# Mutating an antibody Fv against an Afipia DUF2019 protein

The target was a DUF2019 domain-containing protein from Afipia: MSRRIELETASVEDLVALFADIAVKQNAALENIRSSEYNRLYGEMEEVAAQLKSREGDQRRALLPLYTHPNPTVRFKAAIATLALAPREARDVLQLIKDRKEYPIAMNASQMLRAVDEGRYIPT

The starting binder was an antibody Fv: VH: EVQLVESGGGLVQPGGSLRLSCAASGFDLSYYLMHWVRQAPGKGLEWVASIFSDLDITYYADSVKGRFTISADTSKNTAYLQMNSLRAEDTAVYYCARSTFLPGYPFGRGFDYWGQGTLVTVSS VL: DIQMTQSPSSLSASVGDRVTITCRASQSIGSELAWYQQKPGKAPKLLIYSASTLQSGVPSRFSGSRSGTDFTLTISSLQPEDFATYYCQQDVILLGTYTFGQGTKVEIK

Predicted structure:
Amino acid sequence: MSRRIELETASVEDLVALFADIAVKQNAALENIRSSEYNRLYGEMEEVAAQLKSREGDQRRALLPLYTHPNPTVRFKAAIATLALAPREARDVLQLIKDRKEYPIAMNASQMLRAVDEGRYIPT
Amino acid sequence: EVQLVESGGGLVQPGGSLRLSCAASGFDLSYYLMHWVRQAPGKGLEWVASIFSDLDITYYADSVKGRFTISADTSKNTAYLQMNSLRAEDTAVYYCARSTFLPGYPFGRGFDYWGQGTLVTVSS
Amino acid sequence: DIQMTQSPSSLSASVGDRVTITCRASQSIGSELAWYQQKPGKAPKLLIYSASTLQSGVPSRFSGSRSGTDFTLTISSLQPEDFATYYCQQDVILLGTYTFGQGTKVEIK
């Protein structure tokens, strides 16, 4: 409850910074094989993305500058969150993660691109 | 409807070669980890090799490095195990298996589908 | 590189017994461990992944747990169809290996 109230009052700029911070922590959880922590952070990121989406004009568009972040998990999560808004650009980010062989997230990028192409994942 | 069918097992002399096939149906193997797992008569399971063919990533157990090569032909939806310099201790039933992970979740979900196995006997 | 040490190698139990099988990883693998059941002449069947998540279609009498690098498979009330060999397996994608334990044969008394 209090997290949602805090998110509702946060600026778009603060939500983008929080999104990036969560993704950096997810990358650290991956590197340390801490799947429970990764799962918790996954839920937190979904709440931030939902808050951005609910803002007028769908403020997930403010995540697009994260496409060039040095951390591949940040780039991956930003791309996933913006597939509906910038499908070509988001797909290019996922493809570059694959091309650079940024393991293990490159495997997830491969599977996401396939899921979108097959209609198993429909970005909203 | 997911099916894996191994073939190519048989009797071979020490030092010989054999190629196993794993024909996949019901899914596109390019976007899954595909595995070979062997089981010597009366013994436990031993992982042998893995491939994620969309990214050309291969992994091998130390016991087979330099002798075995895993590959895939995506146009035939088939994985292969090329076994060279065979030894008596390579005698086993060879299983093909797959594993997957959810998009955006880079942790494994076990080997959910297995073939029936194909017997390789290395004996003079 | 990663060794999975499974114990016991075999056990005898009666229908209705609680059965516990343990598996120890030689290094930290988080919760990236799967359990399999194998009956003679058959391919292994996935029971549990991510240490404690039950695979679809697997009876609820099967459960898994983790304490550090020690993992446990429990069958709360052994059934006749549960006489089989059980294997643990580390499933850490980051490491690129998929090592199995040596197996535990569960026999009816």
């Amino acid at each position: 409850m209090s997290r949602r109230i805090e998110l509702e009052t946060a600026s778009v700029e603060d939500l983008v910074a929080l999104f990036a911070d969560i993704a950096v922590k997810q990358n650290a959880a991956l590197e340390n094989i801490r799947s429970s922590e990764y799962n918790r952070l996954y839920g937190e990121m979904e709440e931030v993305a939902a808050q951005l989406k609910s803002r007028e004009g769908d403020q997930r568009r403010a995540l697009l500058p994260l496409y060039t972040h040095p951390n591949p998990t940040v780039r991956f999560k930003a791309a996933i969150a913006t597939l509906a808004l910038a499908p070509r650009e988001a797909r290019d980010v996922l493809q570059l993660i694959k091309d650079r062989k940024e393991y293990p997230i490159a495997m997830n990028a491969s599977q996401m691109l396939r899921a979108v192409d097959e209609g198993r994942y429909i970005p909203t | 409807e997911v099916q894996l069918v191994e073939s190519g097992g048989g009797l071979v002399q020490p030092g010989g070669s054999l190629r196993l096939s794993c024909a996949a149906s019901g899914f596109d193997l390019s976007y899954y980890l595909m595995h070979w797992v062997r089981q010597a008569p009366g013994k436990g399971l031993e992982w042998v090799a893995s491939i994620f063919s969309d990214l050309d990533i291969t992994y091998y157990a130390d016991s087979v490095k330099g002798r075995f090569t895993i590959s895939a032909d995506t146009s035939k939806n088939t994985a292969y195990l090329q076994m060279n310099s065979l030894r008596a201790e390579d005698t086993a039933v060879y299983y093909c298996a797959r594993s997957t992970f959810l998009p955006g979740y880079p942790f494994g979900r076990g080997f959910d589908y297995w073939g029936q196995g194909t017997l390789v006997t290395v004996s003079s | 590189d990663i060794q999975m040490t499974q114990s016991p190698s075999s056990l005898s139990a009666s229908v209705g017994d609680r059965v516990t099988i343990t598996c120890r990883a030689s290094q930290s693998i988080g919760s990236e461990l799967a359990w399999y059941q194998q009956k003679p002449g058959k391919a292994p069947k996935l029971l549990i992944y991510s240490a404690s998540t039950l695979q679809s279609g697997v009876p609820s009498r099967f459960s898994g747990s983790r304490s550090g690098t020690d993992f446990t498979l429990t069958i709360s009330s052994l059934q006749p169809e549960d006489f089989a060999t059980y294997y643990c397996q580390q499933d850490v994608i980051l490491l690129g290996t998929y090592t199995f334990g040596q197996g535990t044969k569960v026999e009816i008394k």

The site was largely helical. Heavy CDR-H2 lay against target Lys98, Tyr103, Ala106 and Met107, while CDR-H1 reached target Gln111 and Arg114. CDR-H3 spanned from target Asn108 and Met112 to Leu30 and Tyr38, and the light chain met the target around Ile33, Ser35 and Pro104.

All structures and effects on binding described here were computed, not measured. Numbering is sequential along each chain. Binder residues are marked heavy or light, and unmarked residues belong to the target. Each mutant was built on, and compared with, the best design so far, called the working design.

## Light Ser28Glu

Computed against the starting design, light Ser28Glu was about neutral for binding and was not kept. Both serine and glutamate only grazed Ile33 from this CDR-L1 position, so the added charge apparently had no partner.

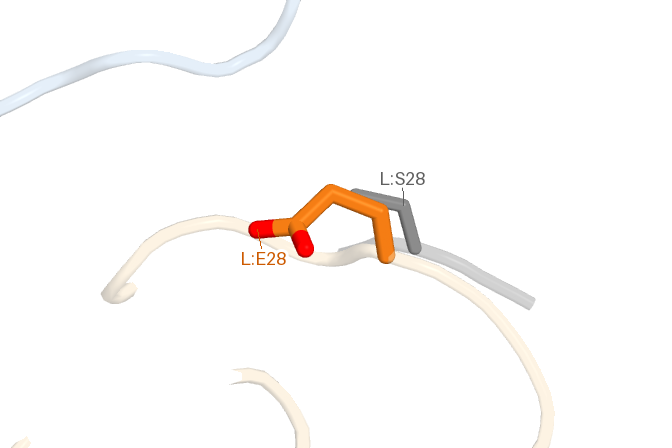
Light Ser28Glu, with the old side chain gray and the new one orange; target residues, blue in these close-ups, are too distant to appear here. Dashes in these pictures mark polar contacts in a single prediction; the text counts only contacts that most of the models share.

## Heavy Phe107Tyr

Given heavy Phe107Tyr, the Fv was expected to bind worse, and phenylalanine stayed. Either ring at this CDR-H3 position rested against Leu30, Ser35 and Tyr38, and the light chain even gained contacts with Ile33 and Ser35. The contacts did not explain the loss, although partly burying a hydroxyl without a partner may have been costly.

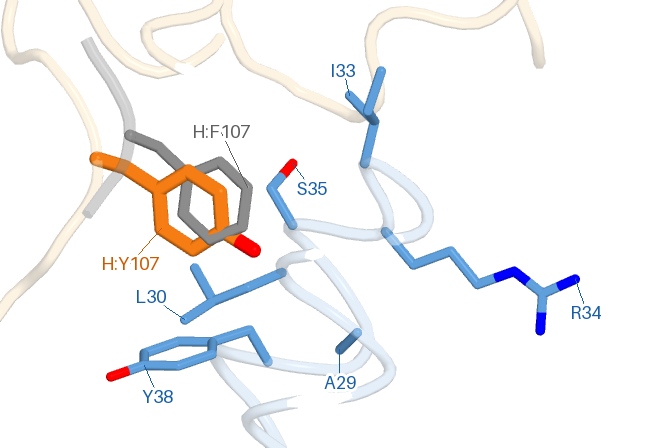
Heavy Phe107Tyr beside target Leu30, Ile33, Ser35 and Tyr38.

## Heavy Leu55Phe

Predicted affinity went sharply down with heavy Leu55Phe, which was discarded. In CDR-H2, the leucine had packed against Lys98, Tyr103, Ala106 and Met107 while its backbone hydrogen-bonded to Lys101. Phenylalanine lost Tyr103 and the backbone bond, and touched Ser110, which heavy Phe52 no longer did. The rigid ring probably could not sit where the smaller, branched side chain had.

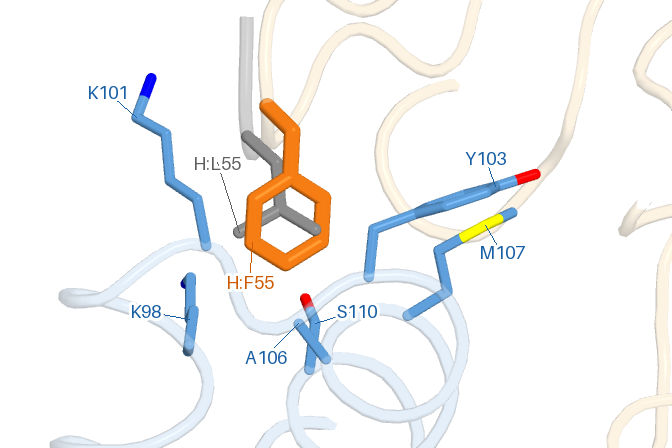
Heavy Leu55Phe among target Lys98, Lys101, Tyr103, Ala106, Met107 and Ser110.

## Heavy Leu55Asn + light Ser31Met

The binding prediction for heavy Leu55Asn + light Ser31Met was a loss, and neither was kept. Asparagine made backbone hydrogen bonds to Lys101 and Tyr103 and a side-chain bond to Ser110, but stopped packing against Lys98, Ala106 and Met107. The CDR-L1 methionine bonded through its backbone to Ser35, which serine had only brushed. New polar contacts may not have repaid the lost nonpolar packing, though the two mutations were not separated.

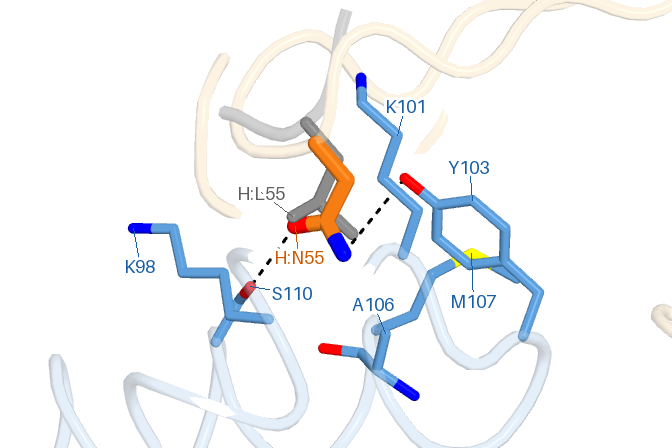
Heavy Leu55Asn with target Lys101, Tyr103, Met107 and Ser110.

## Heavy Asp54Ser + light Val92Met

The heavy Asp54Ser + light Val92Met mutant showed greatly reduced predicted binding and was dropped. It could not be placed reliably on the target, so its contacts were unknown. The CDR-H2 aspartate had formed a salt bridge with Lys98 and a hydrogen bond to Ser110, and the CDR-L3 valine had lain against Ile33. Removing the charge, lengthening the nonpolar side chain, or both could have been responsible.

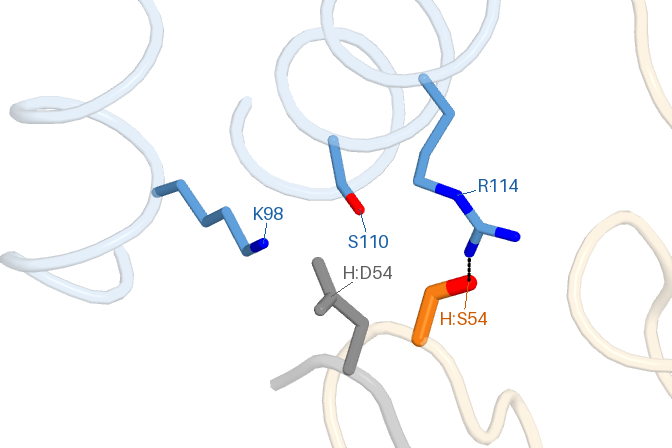
Heavy Asp54Ser with target Lys98, Ser110 and Arg114.

## Light Gly30Thr

Computed against the working design, light Gly30Thr was strongly negative for binding, so glycine remained. Where glycine had scarcely reached Ile33, threonine packed against it and hydrogen-bonded to Ser35. Elsewhere, however, backbone bonds from heavy Gly104 to Lys77 and heavy Tyr105 to Asn108 disappeared, and light Leu94 exchanged Glu31 for Leu30. A branched residue in CDR-L1 may have shifted the Fv, gaining local contact at the expense of CDR-H3.

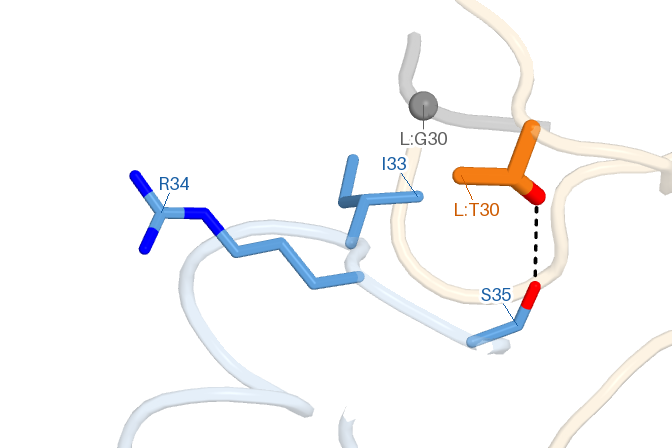
Light Gly30Thr beside target Ile33, Arg34 and Ser35.

## Heavy Leu102Pro + light Asp91Asn

With heavy Leu102Pro + light Asp91Asn, the Fv was expected to bind better, and this became the working design. The contacts offered little explanation. Proline gave up the leucine's backbone bond to Asn108 and only skimmed Asn108 and Gln111, while neither residue at light position 91 touched the target steadily. Light Leu95 gained Ile33, but heavy Gly104 lost its bond to Tyr38. Proline may have stiffened CDR-H3 in a useful shape, or removing a charge may have settled CDR-L3.

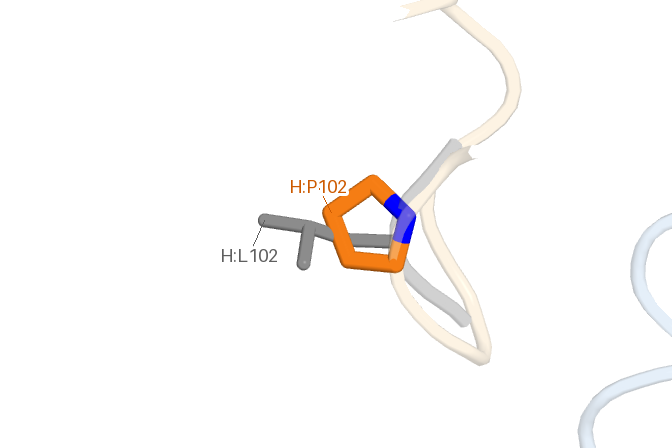
Heavy Leu102Pro, with no target residue near enough to be drawn.

## Heavy Pro102Thr + heavy Pro106Trp

Modelled affinity went down with heavy Pro102Thr + heavy Pro106Trp, and both prolines stayed. Threonine made only glancing contact with Asn108. Tryptophan preserved the packing against Leu30 and Tyr38 and added Pro104. Because proline restricts the backbone, a looser CDR-H3 was a plausible cause, but neither mutation could be blamed alone.

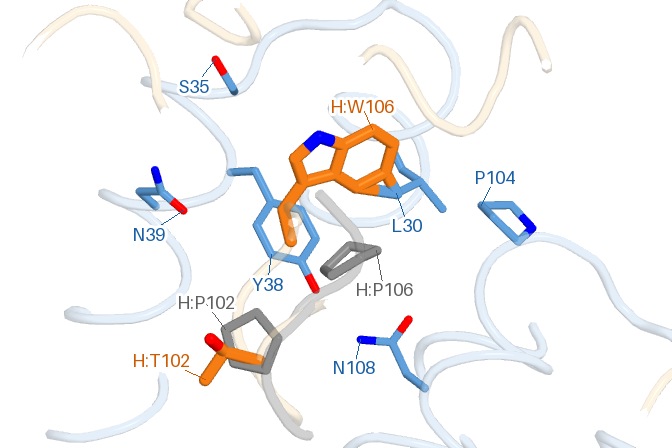
Heavy Pro102Thr + heavy Pro106Trp with target Leu30, Tyr38, Pro104 and Asn108.

## Heavy Tyr31Gln + heavy Leu55Tyr

The prediction for heavy Tyr31Gln + heavy Leu55Tyr was a large loss of binding, and the pair was rejected. In CDR-H1, glutamine kept the backbone bond to Gln111 and the contact with Arg114, lost Ser110, and bonded to Glu118. The new CDR-H2 tyrosine bonded to Ser110 but lost Tyr103, Ala106 and the backbone bond to Lys101. The resemblance to heavy Leu55Phe suggested that a ring again fitted poorly, although the glutamine might have contributed.

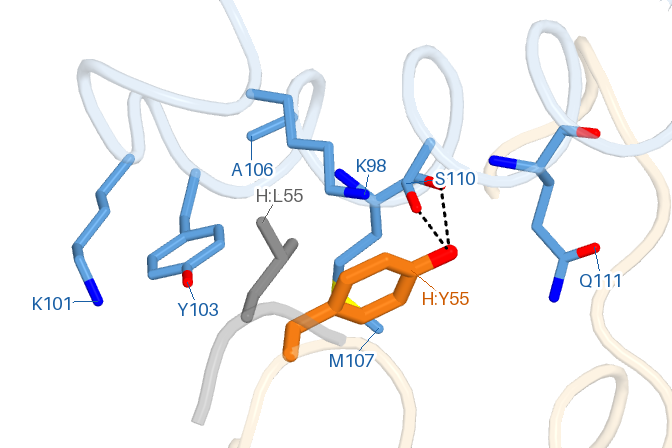
Heavy Leu55Tyr among target Lys98, Lys101, Tyr103, Met107 and Ser110.

## Heavy Tyr31Phe + heavy Thr100Tyr

The heavy Tyr31Phe + heavy Thr100Tyr mutant showed essentially unchanged predicted binding and was not adopted. Phenylalanine held on to Gln111 and Arg114 and touched Glu118 instead of Ser110. In CDR-H3, tyrosine forfeited the threonine's hydrogen bond to Gln111 and found no lasting partner. Arg114 gained a hydrogen bond from heavy Ser30 and a salt bridge with heavy Asp54, so gains and losses may have cancelled.

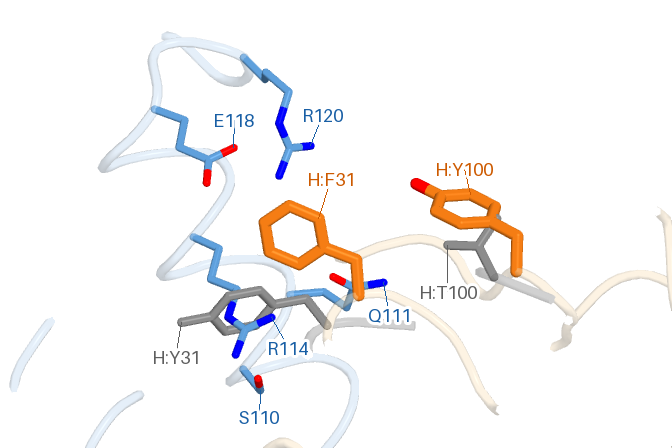
Heavy Tyr31Phe + heavy Thr100Tyr near target Gln111, Arg114 and Glu118.

## Heavy Tyr31Trp

Heavy Tyr31Trp was computed to be negative for binding, leaving the working design unchanged. Tryptophan left Ser110, spread across Gln111, Arg114, Ala115, Glu118 and Arg120, and hydrogen-bonded to Glu118. Meanwhile, heavy Leu55 lost its backbone bond to Lys101. Accommodating the larger ring may have disturbed CDR-H2 enough to outweigh the broader contact.

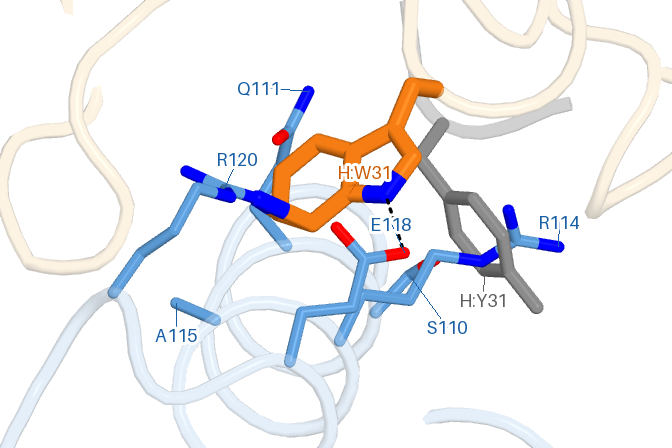
Heavy Tyr31Trp with target Gln111, Arg114, Ala115, Glu118 and Arg120.

## Light Ser31Asp

Given light Ser31Asp, the Fv was expected to bind about as before, and the working design kept serine. That serine already bonded to Ser35 through its backbone. Aspartate added a side-chain bond to the same residue, perhaps only enough to offset the cost of drawing a carboxylate away from water.

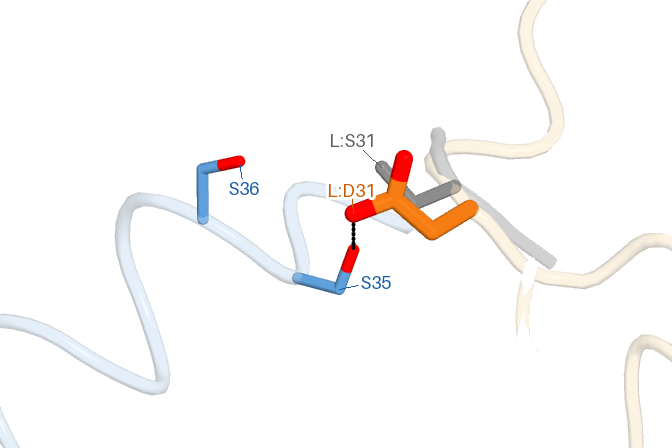
Light Ser31Asp beside target Ser35 and Ser36.

## Heavy Ile57Tyr + light Leu94Val

Predicted affinity went up with heavy Ile57Tyr + light Leu94Val, and both entered the working design. The CDR-H2 tyrosine retained the isoleucine's packing against Tyr103 and Met107, and also reached Lys101 and hydrogen-bonded to its backbone. In CDR-L3, valine traded the leucine's contacts with Glu31 and Pro104 for Leu30 and a backbone bond to Tyr103.

Heavy Tyr59 and the backbone of light Ile93 also bonded to Tyr103, although light Ile93 left Met107. The pair seemed to let both chains close around the target loop bearing Tyr103, but each mutation's share was unknown.

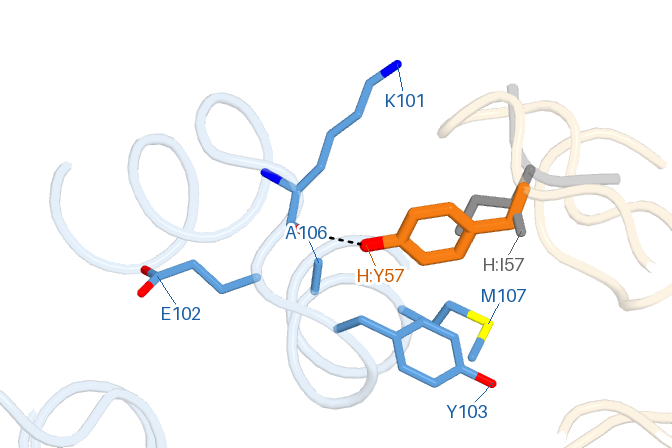
Heavy Ile57Tyr with target Lys101, Tyr103 and Met107.

## Light Ser31Asp

On this working design, the binding prediction for light Ser31Asp was a gain, and the mutation was carried forward. The backbone bond to Ser35 persisted, but the carboxylate now bonded to Ser36, as did light Arg66 from the framework. Heavy Pro103 gained Tyr121 and heavy Tyr105 gained Tyr42. In exchange, heavy Phe101 left Asn108, and the backbone bonds from heavy Gly104 to Lys77 and light Val94 to Tyr103 were lost. Since the same mutation had been neutral earlier, the intervening pair had probably adjusted the pose so that aspartate could engage Ser36.

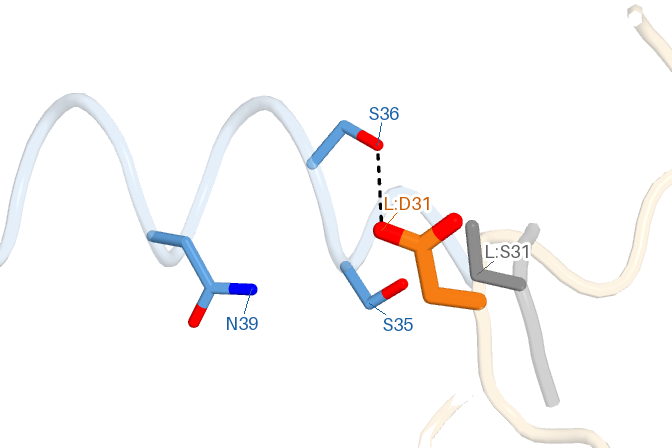
Light Ser31Asp beside target Ser35, Ser36 and Asn39.

## Light Val92Phe + light Ile93Asp

The light Val92Phe + light Ile93Asp mutant showed much weaker predicted binding and was set aside. Phenylalanine touched Ile33 as valine had. Aspartate merely brushed Ile33, whereas the isoleucine in the working design packed against Met107 and made a backbone bond to Tyr103. Heavy Tyr57 also lost Lys101, and heavy Tyr59 lost its bond to Tyr103. A charge in a nonpolar spot, extra bulk beside it, or both may have loosened the contacts around this loop.

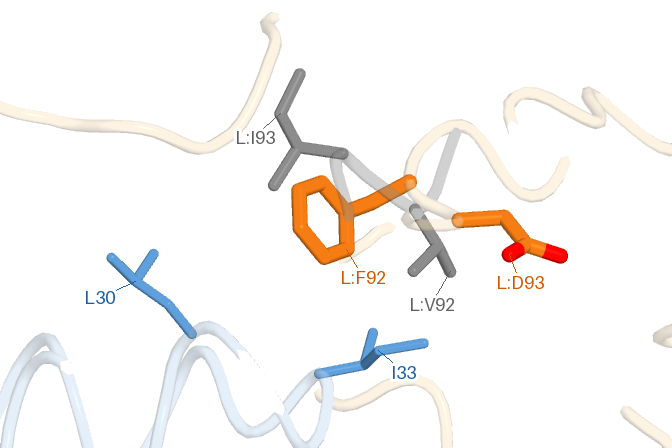
Light Val92Phe + light Ile93Asp near target Leu30 and Ile33, with the previous binder superimposed on the new pose.

## Heavy Asp54Tyr + heavy Tyr105Met

Computed against the working design, heavy Asp54Tyr + heavy Tyr105Met was strongly negative for binding and was not kept. The new tyrosine lay against Lys98, Ser110 and Arg114, without the aspartate's salt bridge or hydrogen bond. Methionine preserved the CDR-H3 contacts with Tyr38, Tyr42 and Asn108 but lost Asn39, and heavy Pro103 left Met112 and Ala115. Packing apparently could not replace the specific polar interactions, although either mutation might have dominated.

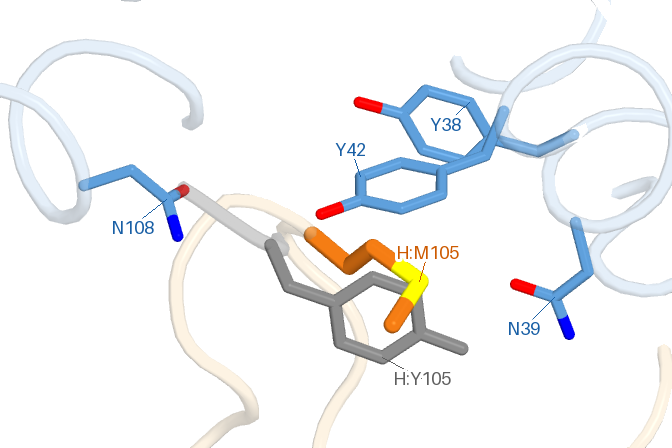
Heavy Tyr105Met among target Tyr38, Asn39, Tyr42 and Asn108.

## The final design

The best design combined heavy Ile57Tyr + heavy Leu102Pro + light Ser31Asp + light Asp91Asn + light Leu94Val. It was predicted to bind far better than the starting Fv, and its interface was modelled with confidence.

Its sequence was: VH: EVQLVESGGGLVQPGGSLRLSCAASGFDLSYYLMHWVRQAPGKGLEWVASIFSDLDYTYYADSVKGRFTISADTSKNTAYLQMNSLRAEDTAVYYCARSTFPPGYPFGRGFDYWGQGTLVTVSS VL: DIQMTQSPSSLSASVGDRVTITCRASQSIGDELAWYQQKPGKAPKLLIYSASTLQSGVPSRFSGSRSGTDFTLTISSLQPEDFATYYCQQNVIVLGTYTFGQGTKVEIK

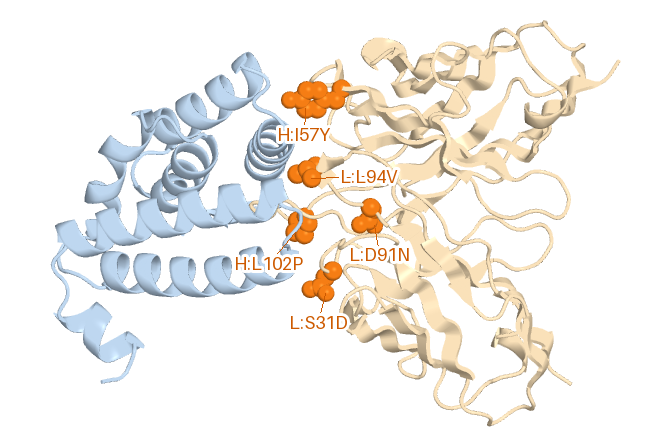
The final complex, with the target pale blue, the binder pale orange, and side chains that differ from the start as orange spheres.

## What the target wants from a binder

Around Lys98, Tyr103 and Met107, the predictions favored close nonpolar packing edged by polar bonds. Heavy position 55 was best served by leucine, with heavy Phe52 and light Ile93 also covering Met107. Heavy Asp54 supplied a negative charge for Lys98, and heavy Tyr57 and heavy Tyr59 combined ring packing with hydrogen bonds to the target loop. Heavy Tyr57 was favored together with the smaller light Val94.

Along the helices, the predictions favored a CDR-H3 with heavy Pro106 and heavy Phe107 against Leu30 and Tyr38, and heavy Tyr105 bonding to Asn39 and Asn108. Heavy Pro102 and light Asn91 helped as a pair despite little direct contact. Heavy Tyr31 suited Gln111 and Arg114. In CDR-L1, glycine was preferred at light position 30, and aspartate at light position 31 once it could reach Ser36.

The predictions argued against aromatic rings at heavy position 55, tryptophan at heavy position 31, tyrosine at heavy position 107 and threonine at light position 30. Evidence from paired mutations also discouraged replacing heavy Asp54, enlarging light Val92 or putting a negative charge at light position 93. Added contact at the mutated residue was not enough by itself, and often came with losses elsewhere in the interface.